Side-chain choices for a nanobody against RelE

Target, the addiction module toxin RelE: MSYSIKWTPSVLKDMEKLPEKITERIINKIEELKFNPFHYLEHYEGADVYKLRVGDYRALIDVDFSNKILKVRIVGHRRNIYKKF

Starting binder, a nanobody: QVQLVESGGGMVQPGGSLRLSCAASGFTFSFYLMSWVRRAPGKGPEWVSVILSVRSVTSYADSVEGRFTISRDNAKNTLYLQMNSLKPEDTALYYCARSQKGGSGSYYDYWGQGTQVTVSS

Backbone model:
Amino acid sequence: MSYSIKWTPSVLKDMEKLPEKITERIINKIEELKFNPFHYLEHYEGADVYKLRVGDYRALIDVDFSNKILKVRIVGHRRNIYKKF
Amino acid sequence: QVQLVESGGGMVQPGGSLRLSCAASGFTFSFYLMSWVRRAPGKGPEWVSVILSVRSVTSYADSVEGRFTISRDNAKNTLYLQMNSLKPEDTALYYCARSQKGGSGSYYDYWGQGTQVTVSS
């Protein structure tokens, strides 16, 4: 039984600005979470918020354990992620 | 000249399905994030769905999640919206919209004429 991925419109807009190769790596890493969310996710401040590392980039993900949904909220370079937070 | 032409609208009973198409020309379609936006009678525009240019990564408004599927065929310069389990609330003029590059927020720089979807018994 796997998790589903939910993307926000703002995240897709931000990802469109990234180099294509980076976007592909982020998407591939997030797709891996469907089957193994806890292998790569690090807990990040309560309220079921988790961090995924992809090279120099980070994704902040809300986890809905009841419905098995991973909601991708923020994607950004590690140097800039605090500005979006 | 940028052109977006929607088609596939019509009348359908509740629970029915329709597939909308948007033919794009005058720009490099594969470079742009594309969206569907609808306008119900007496209401302002409501964002419906968006699809990323690089991969089939999508996002949907809560009101249509699980019922609508956005897709694109970059080789045919065409955007699609498959609408299933249609409800009277889905009655609206549906527009294909191109996202403005480089801007902050969700700005659309070009729209089509729209295709009417009417869901009623």

The site runs from a RelE strand carrying Lys6 and Trp7 across a helical surface between Pro9 and Glu31, mixing nonpolar patches with charged side chains. The binder's CDR2 loop makes much of the initial contact, helped by CDR1 and the framework. Residues are numbered sequentially along each chain, not by an antibody scheme. All structures and binding effects here are computed rather than measured. Each round mutates the current lead, the best design so far.

Problem 1. Does p.Leu52Lys with p.Ser59Ile strengthen the binder's hold on RelE?

Solution. No, predicted binding gets weaker. In CDR2, Leu52 rests against target Leu12 and Glu16, while Ser59 hydrogen-bonds to the backbone of target Trp7 and touches Pro9. The variant cannot be placed reliably. A charge beside nonpolar surface or the missing hydroxyl could be responsible.

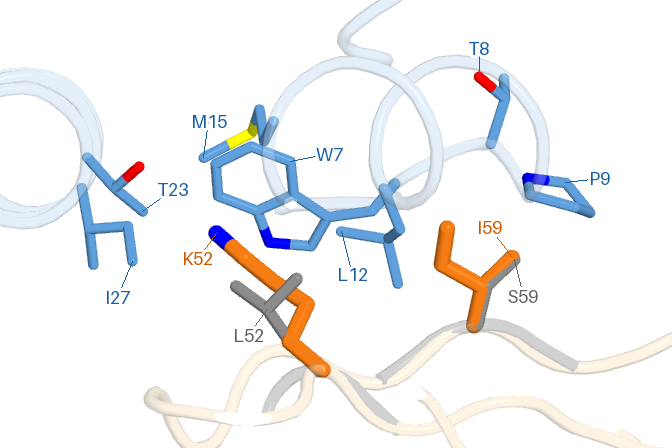
Mutations p.Leu52Lys and p.Ser59Ile overlaid on the lead's pose, with old side chains gray, new ones orange, and target residues including Trp7, Pro9 and Leu12 blue. Throughout, dashed lines are the polar contacts of just the one model drawn; only those that persist from model to model count as bonds in the text.

Problem 2. What is the binding outcome of p.Ser53His with p.Val54Asn?

Solution. A predicted reduction. CDR2's Ser53 hydrogen-bonds to target Glu16, and its neighbour Val54 lies against target Glu20 and Glu24. No dependable pose emerges for the variant. Histidine may be too bulky, or polar asparagine may replace valine's packing poorly.

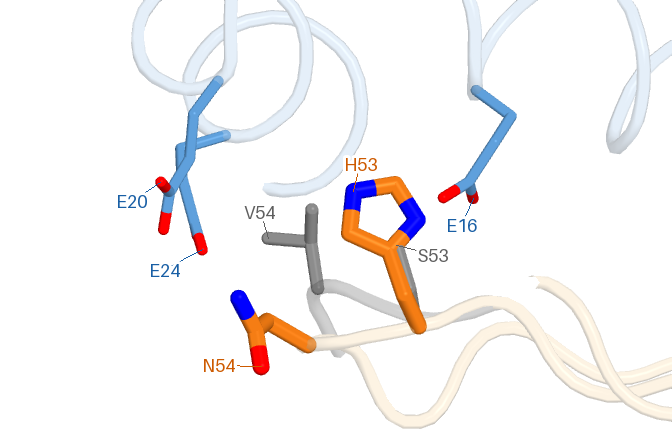
Mutations p.Ser53His and p.Val54Asn overlaid on the lead's pose near target Glu16, Glu20 and Glu24.

Problem 3. Would p.Val54His with p.Val57Lys be a step backward?

Solution. Yes, modelled binding worsens. Besides replacing Val54 again, this removes CDR2's Val57 from target Trp7, Leu12 and Ile27. The new contacts are uncertain, but that hydrophobic patch seems a poor home for a charged lysine.

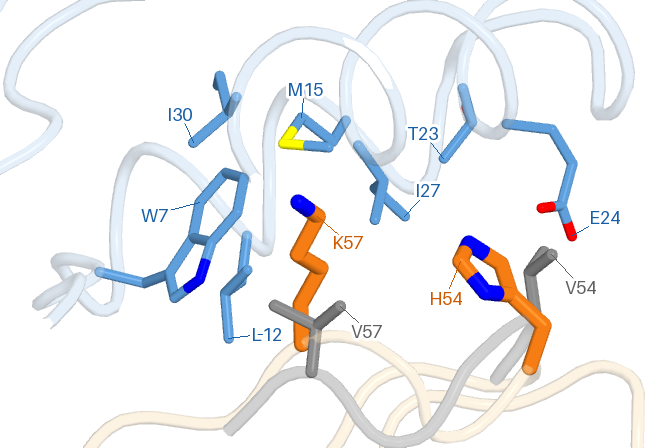
Mutations p.Val54His and p.Val57Lys overlaid on the lead's pose near target Trp7, Leu12, Glu24 and Ile27.

Problem 4. Should we expect p.Tyr32Lys with p.Leu33Arg to leave binding intact, or change it?

Solution. Expect a change for the worse. In CDR1, Tyr32 only grazes target Glu16, whereas Leu33 sits against target Leu12 and Glu16. Positive charges might seem suited to a glutamate, yet the variant finds no convincing pose, perhaps because leucine's nonpolar fit matters more.

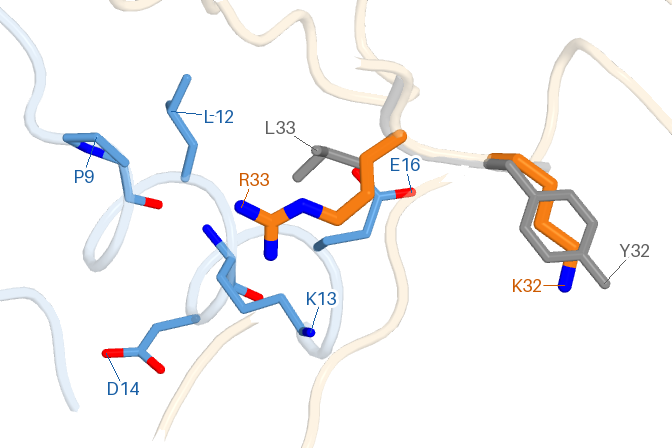
Mutations p.Tyr32Lys and p.Leu33Arg overlaid on the lead's pose near target Leu12, Lys13 and Glu16.

Problem 5. Does p.Phe31Ser with p.Tyr107Trp tighten the binder's grip?

Solution. Yes, predicted binding strengthens, and this becomes the current lead. CDR1 position 31 only brushes target Glu16, before and after. In CDR3, Tyr107 hardly reaches target Lys13, but tryptophan lies across target Pro9, Ser10 and Lys13. Binder Val54 also picks up target Thr23. The broader ring is a plausible source of the gain, though neither mutation is tested alone.

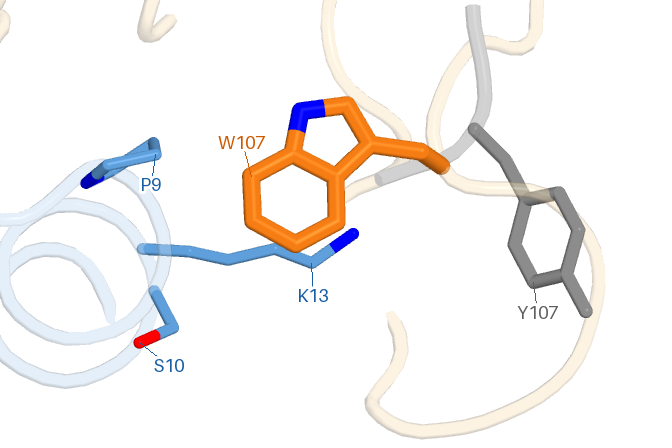
Mutation p.Tyr107Trp beside target Pro9, Ser10 and Lys13.

Problem 6. What happens to binding with p.Leu52Tyr and p.Gln100Trp?

Solution. A large predicted reduction. Binder Leu52 fits against target Leu12 and Glu16, and CDR3's Gln100 hydrogen-bonds through its backbone to target Lys13. Either bulky aromatic replacement could crowd the interface, but there is no trustworthy pose to confirm it.

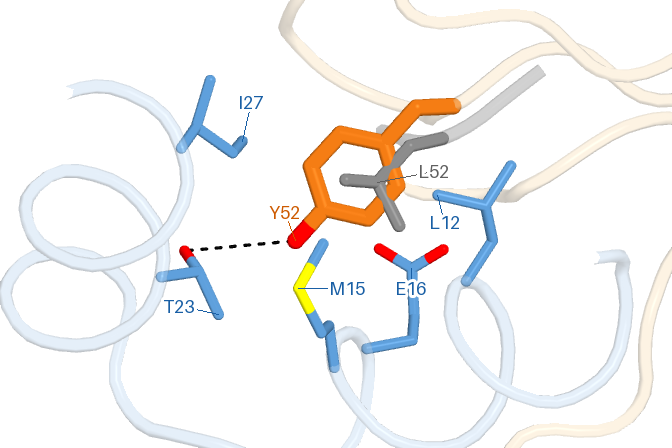
Mutation p.Leu52Tyr beside target Leu12, Met15 and Glu16.

Problem 7. Would p.Ser31Arg with p.Leu33Arg set the binder back?

Solution. Yes, computed binding worsens sharply. Binder Ser31 is marginal to the interface, while Leu33 contacts target Leu12, Lys13 and Glu16. As in round 4, a variant carrying Arg33 has no reliable placement. This suggests that a long, charged side chain fits badly there, although both rounds include another mutation.

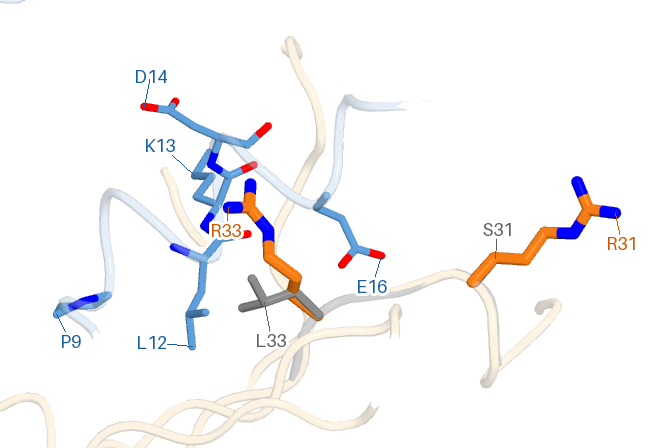
Mutations p.Ser31Arg and p.Leu33Arg overlaid on the lead's pose near target Leu12, Lys13 and Glu16.

Problem 8. Should we expect p.Ser53Asn to preserve binding, or change it?

Solution. Expect a change for the better, and the mutation joins the current lead. Binder Ser53's hydrogen bonding to target Glu16 disappears, and asparagine only skims target Glu16 and Glu20. However, CDR3's Ser99 gains hydrogen bonds to target Lys13 and Glu16, and binder Ser59 settles against target Pro9. The benefit appears indirect, with the glutamate changing partners.

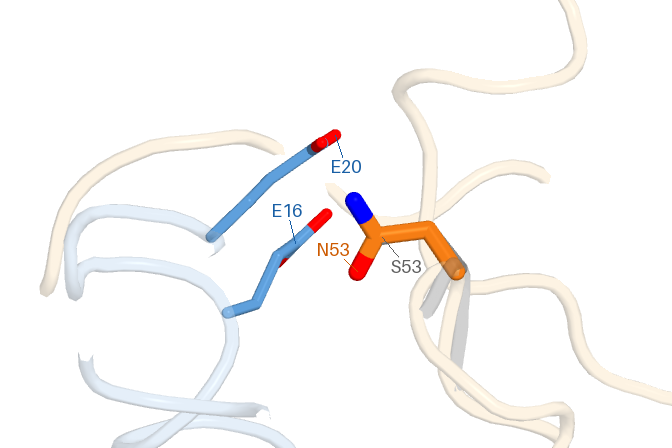
Mutation p.Ser53Asn beside target Glu16 and Glu20.

Problem 9. Does p.Gln100Asn with p.Gly102Asn strengthen the hold on RelE?

Solution. Yes, modelled binding strengthens, and both CDR3 mutations carry forward. Asn100 keeps the backbone hydrogen bond to target Lys13. Gly102 grazes target Lys17, whereas Asn102 has no consistent partner. Between them, binder Lys101 now leans on target Glu16. The new side chains' own contacts do not explain the gain, which may reflect loop shape.

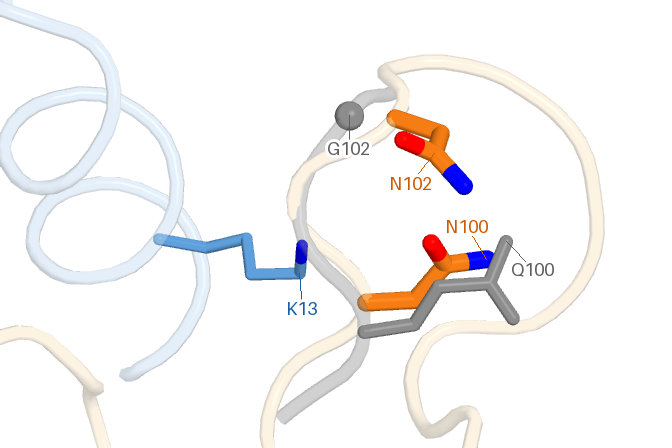
Mutations p.Gln100Asn and p.Gly102Asn with target Lys13.

Problem 10. What is the binding outcome of p.Leu52Asp with p.Asn100Val?

Solution. A steep predicted reduction. In the current lead, Leu52 meets target Leu12, Met15 and Glu16, so aspartate would bring negative charge to hydrophobic residues and another acid. Valine might also disturb the backbone bond from binder position 100 to target Lys13. Without a dependable pose, both explanations are tentative.

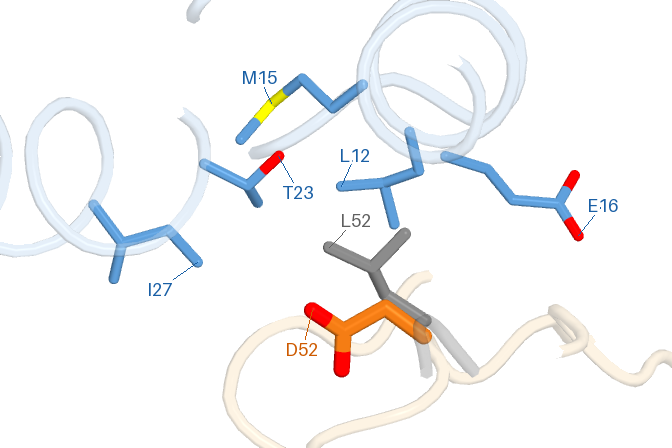
Mutation p.Leu52Asp overlaid on the lead's pose near target Leu12, Met15 and Glu16.

Problem 11. Would p.Ser99His be a step backward?

Solution. Yes, predicted binding is far worse. Binder Ser99 hydrogen-bonds to target Lys13 and Glu16, while histidine scarcely touches either. Binder Leu33 gains contact with target Lys13, and binder Ser59 loses target Pro9. Histidine can form hydrogen bonds, but its ring apparently cannot reproduce the geometry of serine's small hydroxyl.

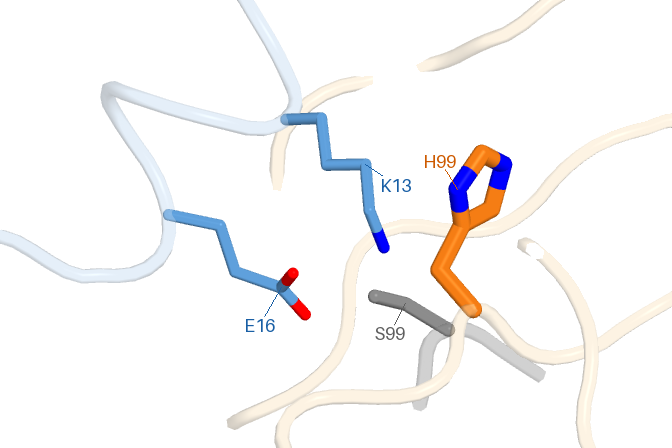
Mutation p.Ser99His beside target Lys13 and Glu16.

Problem 12. Should we expect p.Val54Ser with p.Thr58Val to leave binding intact, or change it?

Solution. Expect a large change for the worse. Binder Val54 nestles against target Glu20, Thr23 and Glu24, but serine retains only a faint touch on Glu20. CDR2 position 58 merely skirts target Trp7 and Leu12 either way. Lost valine packing is the likelier cause, and a new backbone hydrogen bond from binder Trp107 to target Lys13 does not compensate.

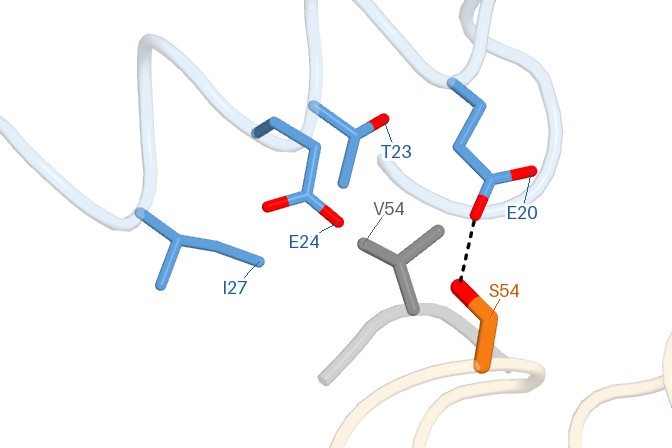
Mutation p.Val54Ser beside target Glu20, Thr23 and Glu24.

Problem 13. Does p.Leu33Ile with p.Ser99Gly strengthen binding?

Solution. No, computed binding weakens. Binder Ile33 keeps leucine's packing and backbone hydrogen bond with target Glu16, but trades target Leu12 for Lys13. Binder Gly99, lacking a side chain, loses the hydrogen bonds to target Lys13 and Glu16. Either loss could contribute.

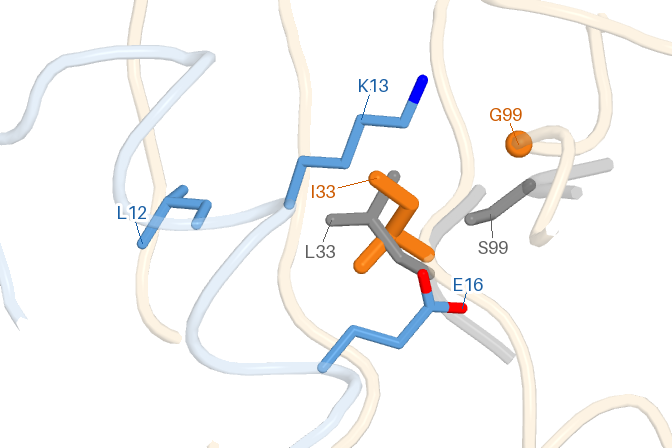
Mutations p.Leu33Ile and p.Ser99Gly beside target Leu12, Lys13 and Glu16.

Problem 14. How does binding fare with p.Val54Tyr and p.Gly103His?

Solution. It is predicted to fall greatly. Binder Tyr54 still contacts target Glu20, Thr23 and Glu24 and adds hydrogen bonding to the target backbone. CDR3's His103 packs against and hydrogen-bonds to target Lys17, which glycine hardly reaches. Binder Trp107 also gains a backbone bond to target Lys13. These richer contacts do not explain the decline.

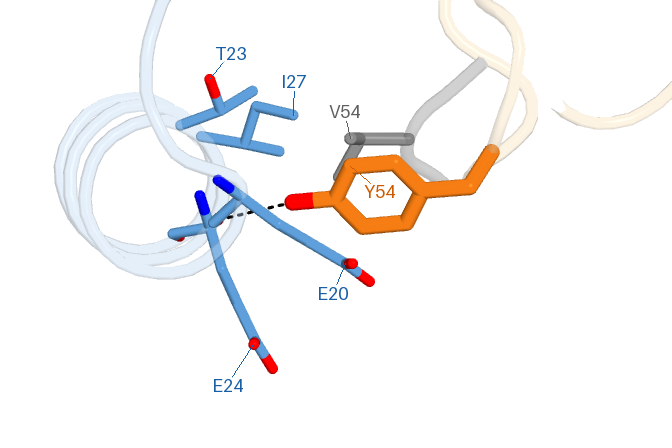
Mutation p.Val54Tyr beside target Glu20, Thr23 and Glu24.

Problem 15. Would p.Ser99Thr with p.Trp107Phe set the binder back?

Solution. Yes, modelled binding worsens greatly. Binder Thr99 touches target Lys13 but lacks serine's hydrogen bonds. Binder Phe107 keeps target Pro9 and Lys13 while losing Ser10. In CDR2, Leu52 loses target Met15, Val57 loses target Leu12, and Ser59 shifts its packing from target Pro9 to Trp7. These conservative swaps seem to unsettle the wider interface.

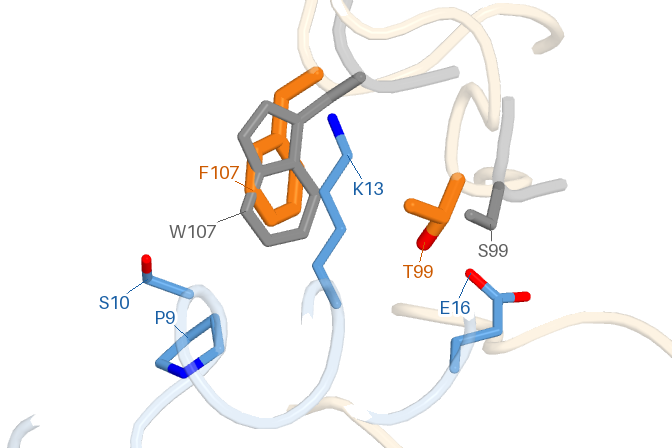
Mutations p.Ser99Thr and p.Trp107Phe beside target Pro9, Ser10, Lys13 and Glu16.

Problem 16. Should we expect p.Tyr32Leu with p.Leu33Gly to preserve binding, or change it?

Solution. Expect it to become much weaker. Binder position 32 loses its slight touch on target Glu16. Gly33 keeps its backbone bond to that glutamate but none of leucine's packing. Binder Val50, Leu52 and Ser99 lose interactions with target Pro9, Met15 and Lys13, respectively. Target Glu20 gains a hydrogen bond from binder Asn53 and a salt bridge from binder Lys101, apparently too little to offset the losses.

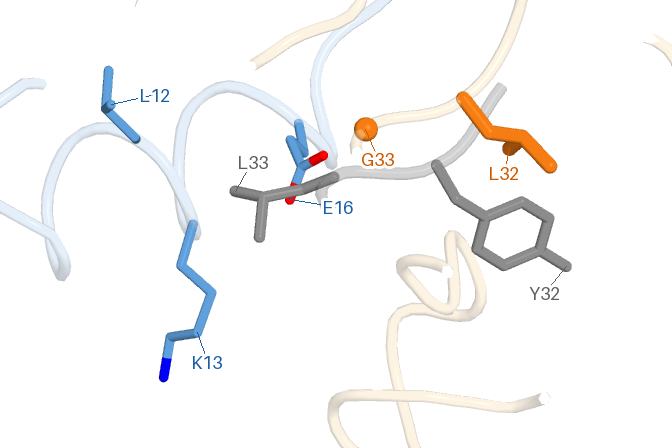
Mutations p.Tyr32Leu and p.Leu33Gly beside target Leu12, Lys13 and Glu16.

Problem 17. Does p.Trp107Phe alone strengthen the binder's hold?

Solution. No, predicted binding stays roughly level, and the current lead keeps tryptophan. Phenylalanine covers target Pro9 and Lys13, so contact with target Ser10 seems dispensable. Binder Ser59 shifts from target Pro9 to Thr8, and binder Ser99 exchanges its hydrogen bond to target Lys13 for packing. Comparison with round 15 implicates Thr99 in that decline, at least alongside Phe107, perhaps through its extra methyl group.

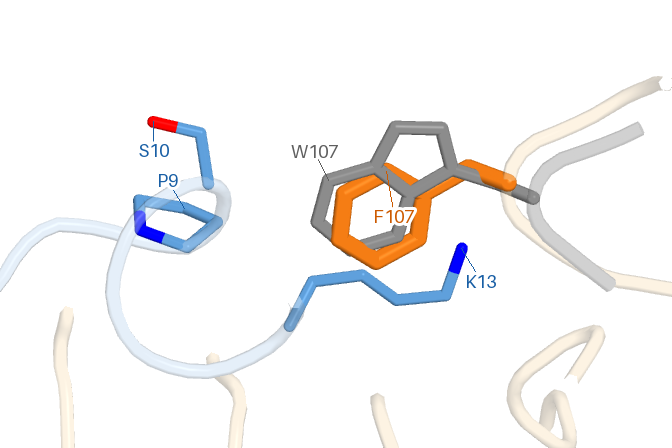
Mutation p.Trp107Phe beside target Pro9, Ser10 and Lys13.

Problem 18. What is the binding outcome of p.Ser59Phe?

Solution. A large predicted reduction. Binder Ser59 sits against target Pro9 and hydrogen-bonds to the backbone of target Trp7. The variant has no credible pose. Phenylalanine lacks a hydroxyl and is probably too large for such a close approach to the strand.

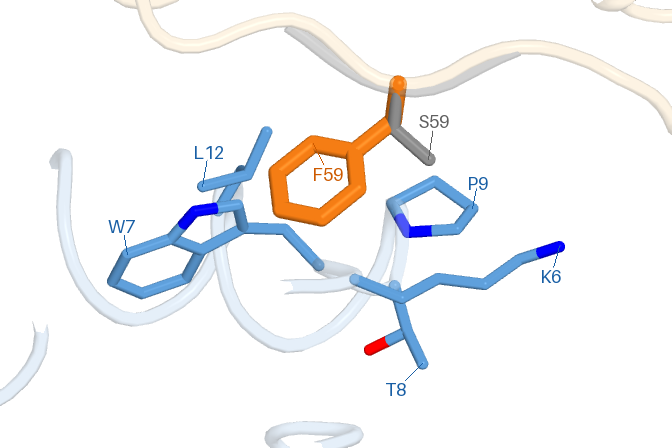
Mutation p.Ser59Phe overlaid on the lead's pose near target Trp7, Thr8 and Pro9.

The best design overall is the lead from round 9, carrying p.Phe31Ser, p.Ser53Asn, p.Gln100Asn, p.Gly102Asn and p.Tyr107Trp. It is predicted to bind far better than the start, with moderate confidence in its modelled interface.

Final sequence: QVQLVESGGGMVQPGGSLRLSCAASGFTFSSYLMSWVRRAPGKGPEWVSVILNVRSVTSYADSVEGRFTISRDNAKNTLYLQMNSLKPEDTALYYCARSNKNGSGSWYDYWGQGTQVTVSS

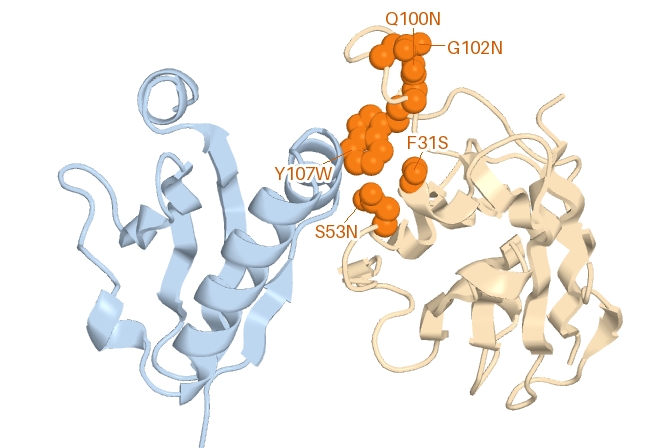
The whole final complex, with RelE pale blue, the binder pale orange, and side chains that differ from the start as orange spheres.

Against RelE, the predictions favor a core of medium-sized nonpolar side chains: binder Leu33 and Leu52 around target Leu12 and Glu16, Val57 on target Trp7, Leu12 and Ile27, and Val54 against target Glu20, Thr23 and Glu24. At binder position 107, tryptophan or phenylalanine suits target Pro9 and Lys13.

They also favor small hydrogen-bonding residues, with binder Ser59 at the target Trp7 backbone and Ser99 at target Lys13 and Glu16. Asparagine at binder position 53, and as a pair at 100 and 102, seems to help indirectly. Other contacts go untested: framework Trp47 and Val50 meet target Pro9, framework Asp62 and Glu65 form salt bridges with target Lys6, and CDR2's Arg55 reaches target Ile27, Asn28 and Glu31.

The predictions argue against charge at binder positions 33, 52 and 57, and against shrinking or enlarging the core side chains, although that evidence comes from paired mutations. The most direct warning is to avoid bulky replacements for binder Ser59 and Ser99.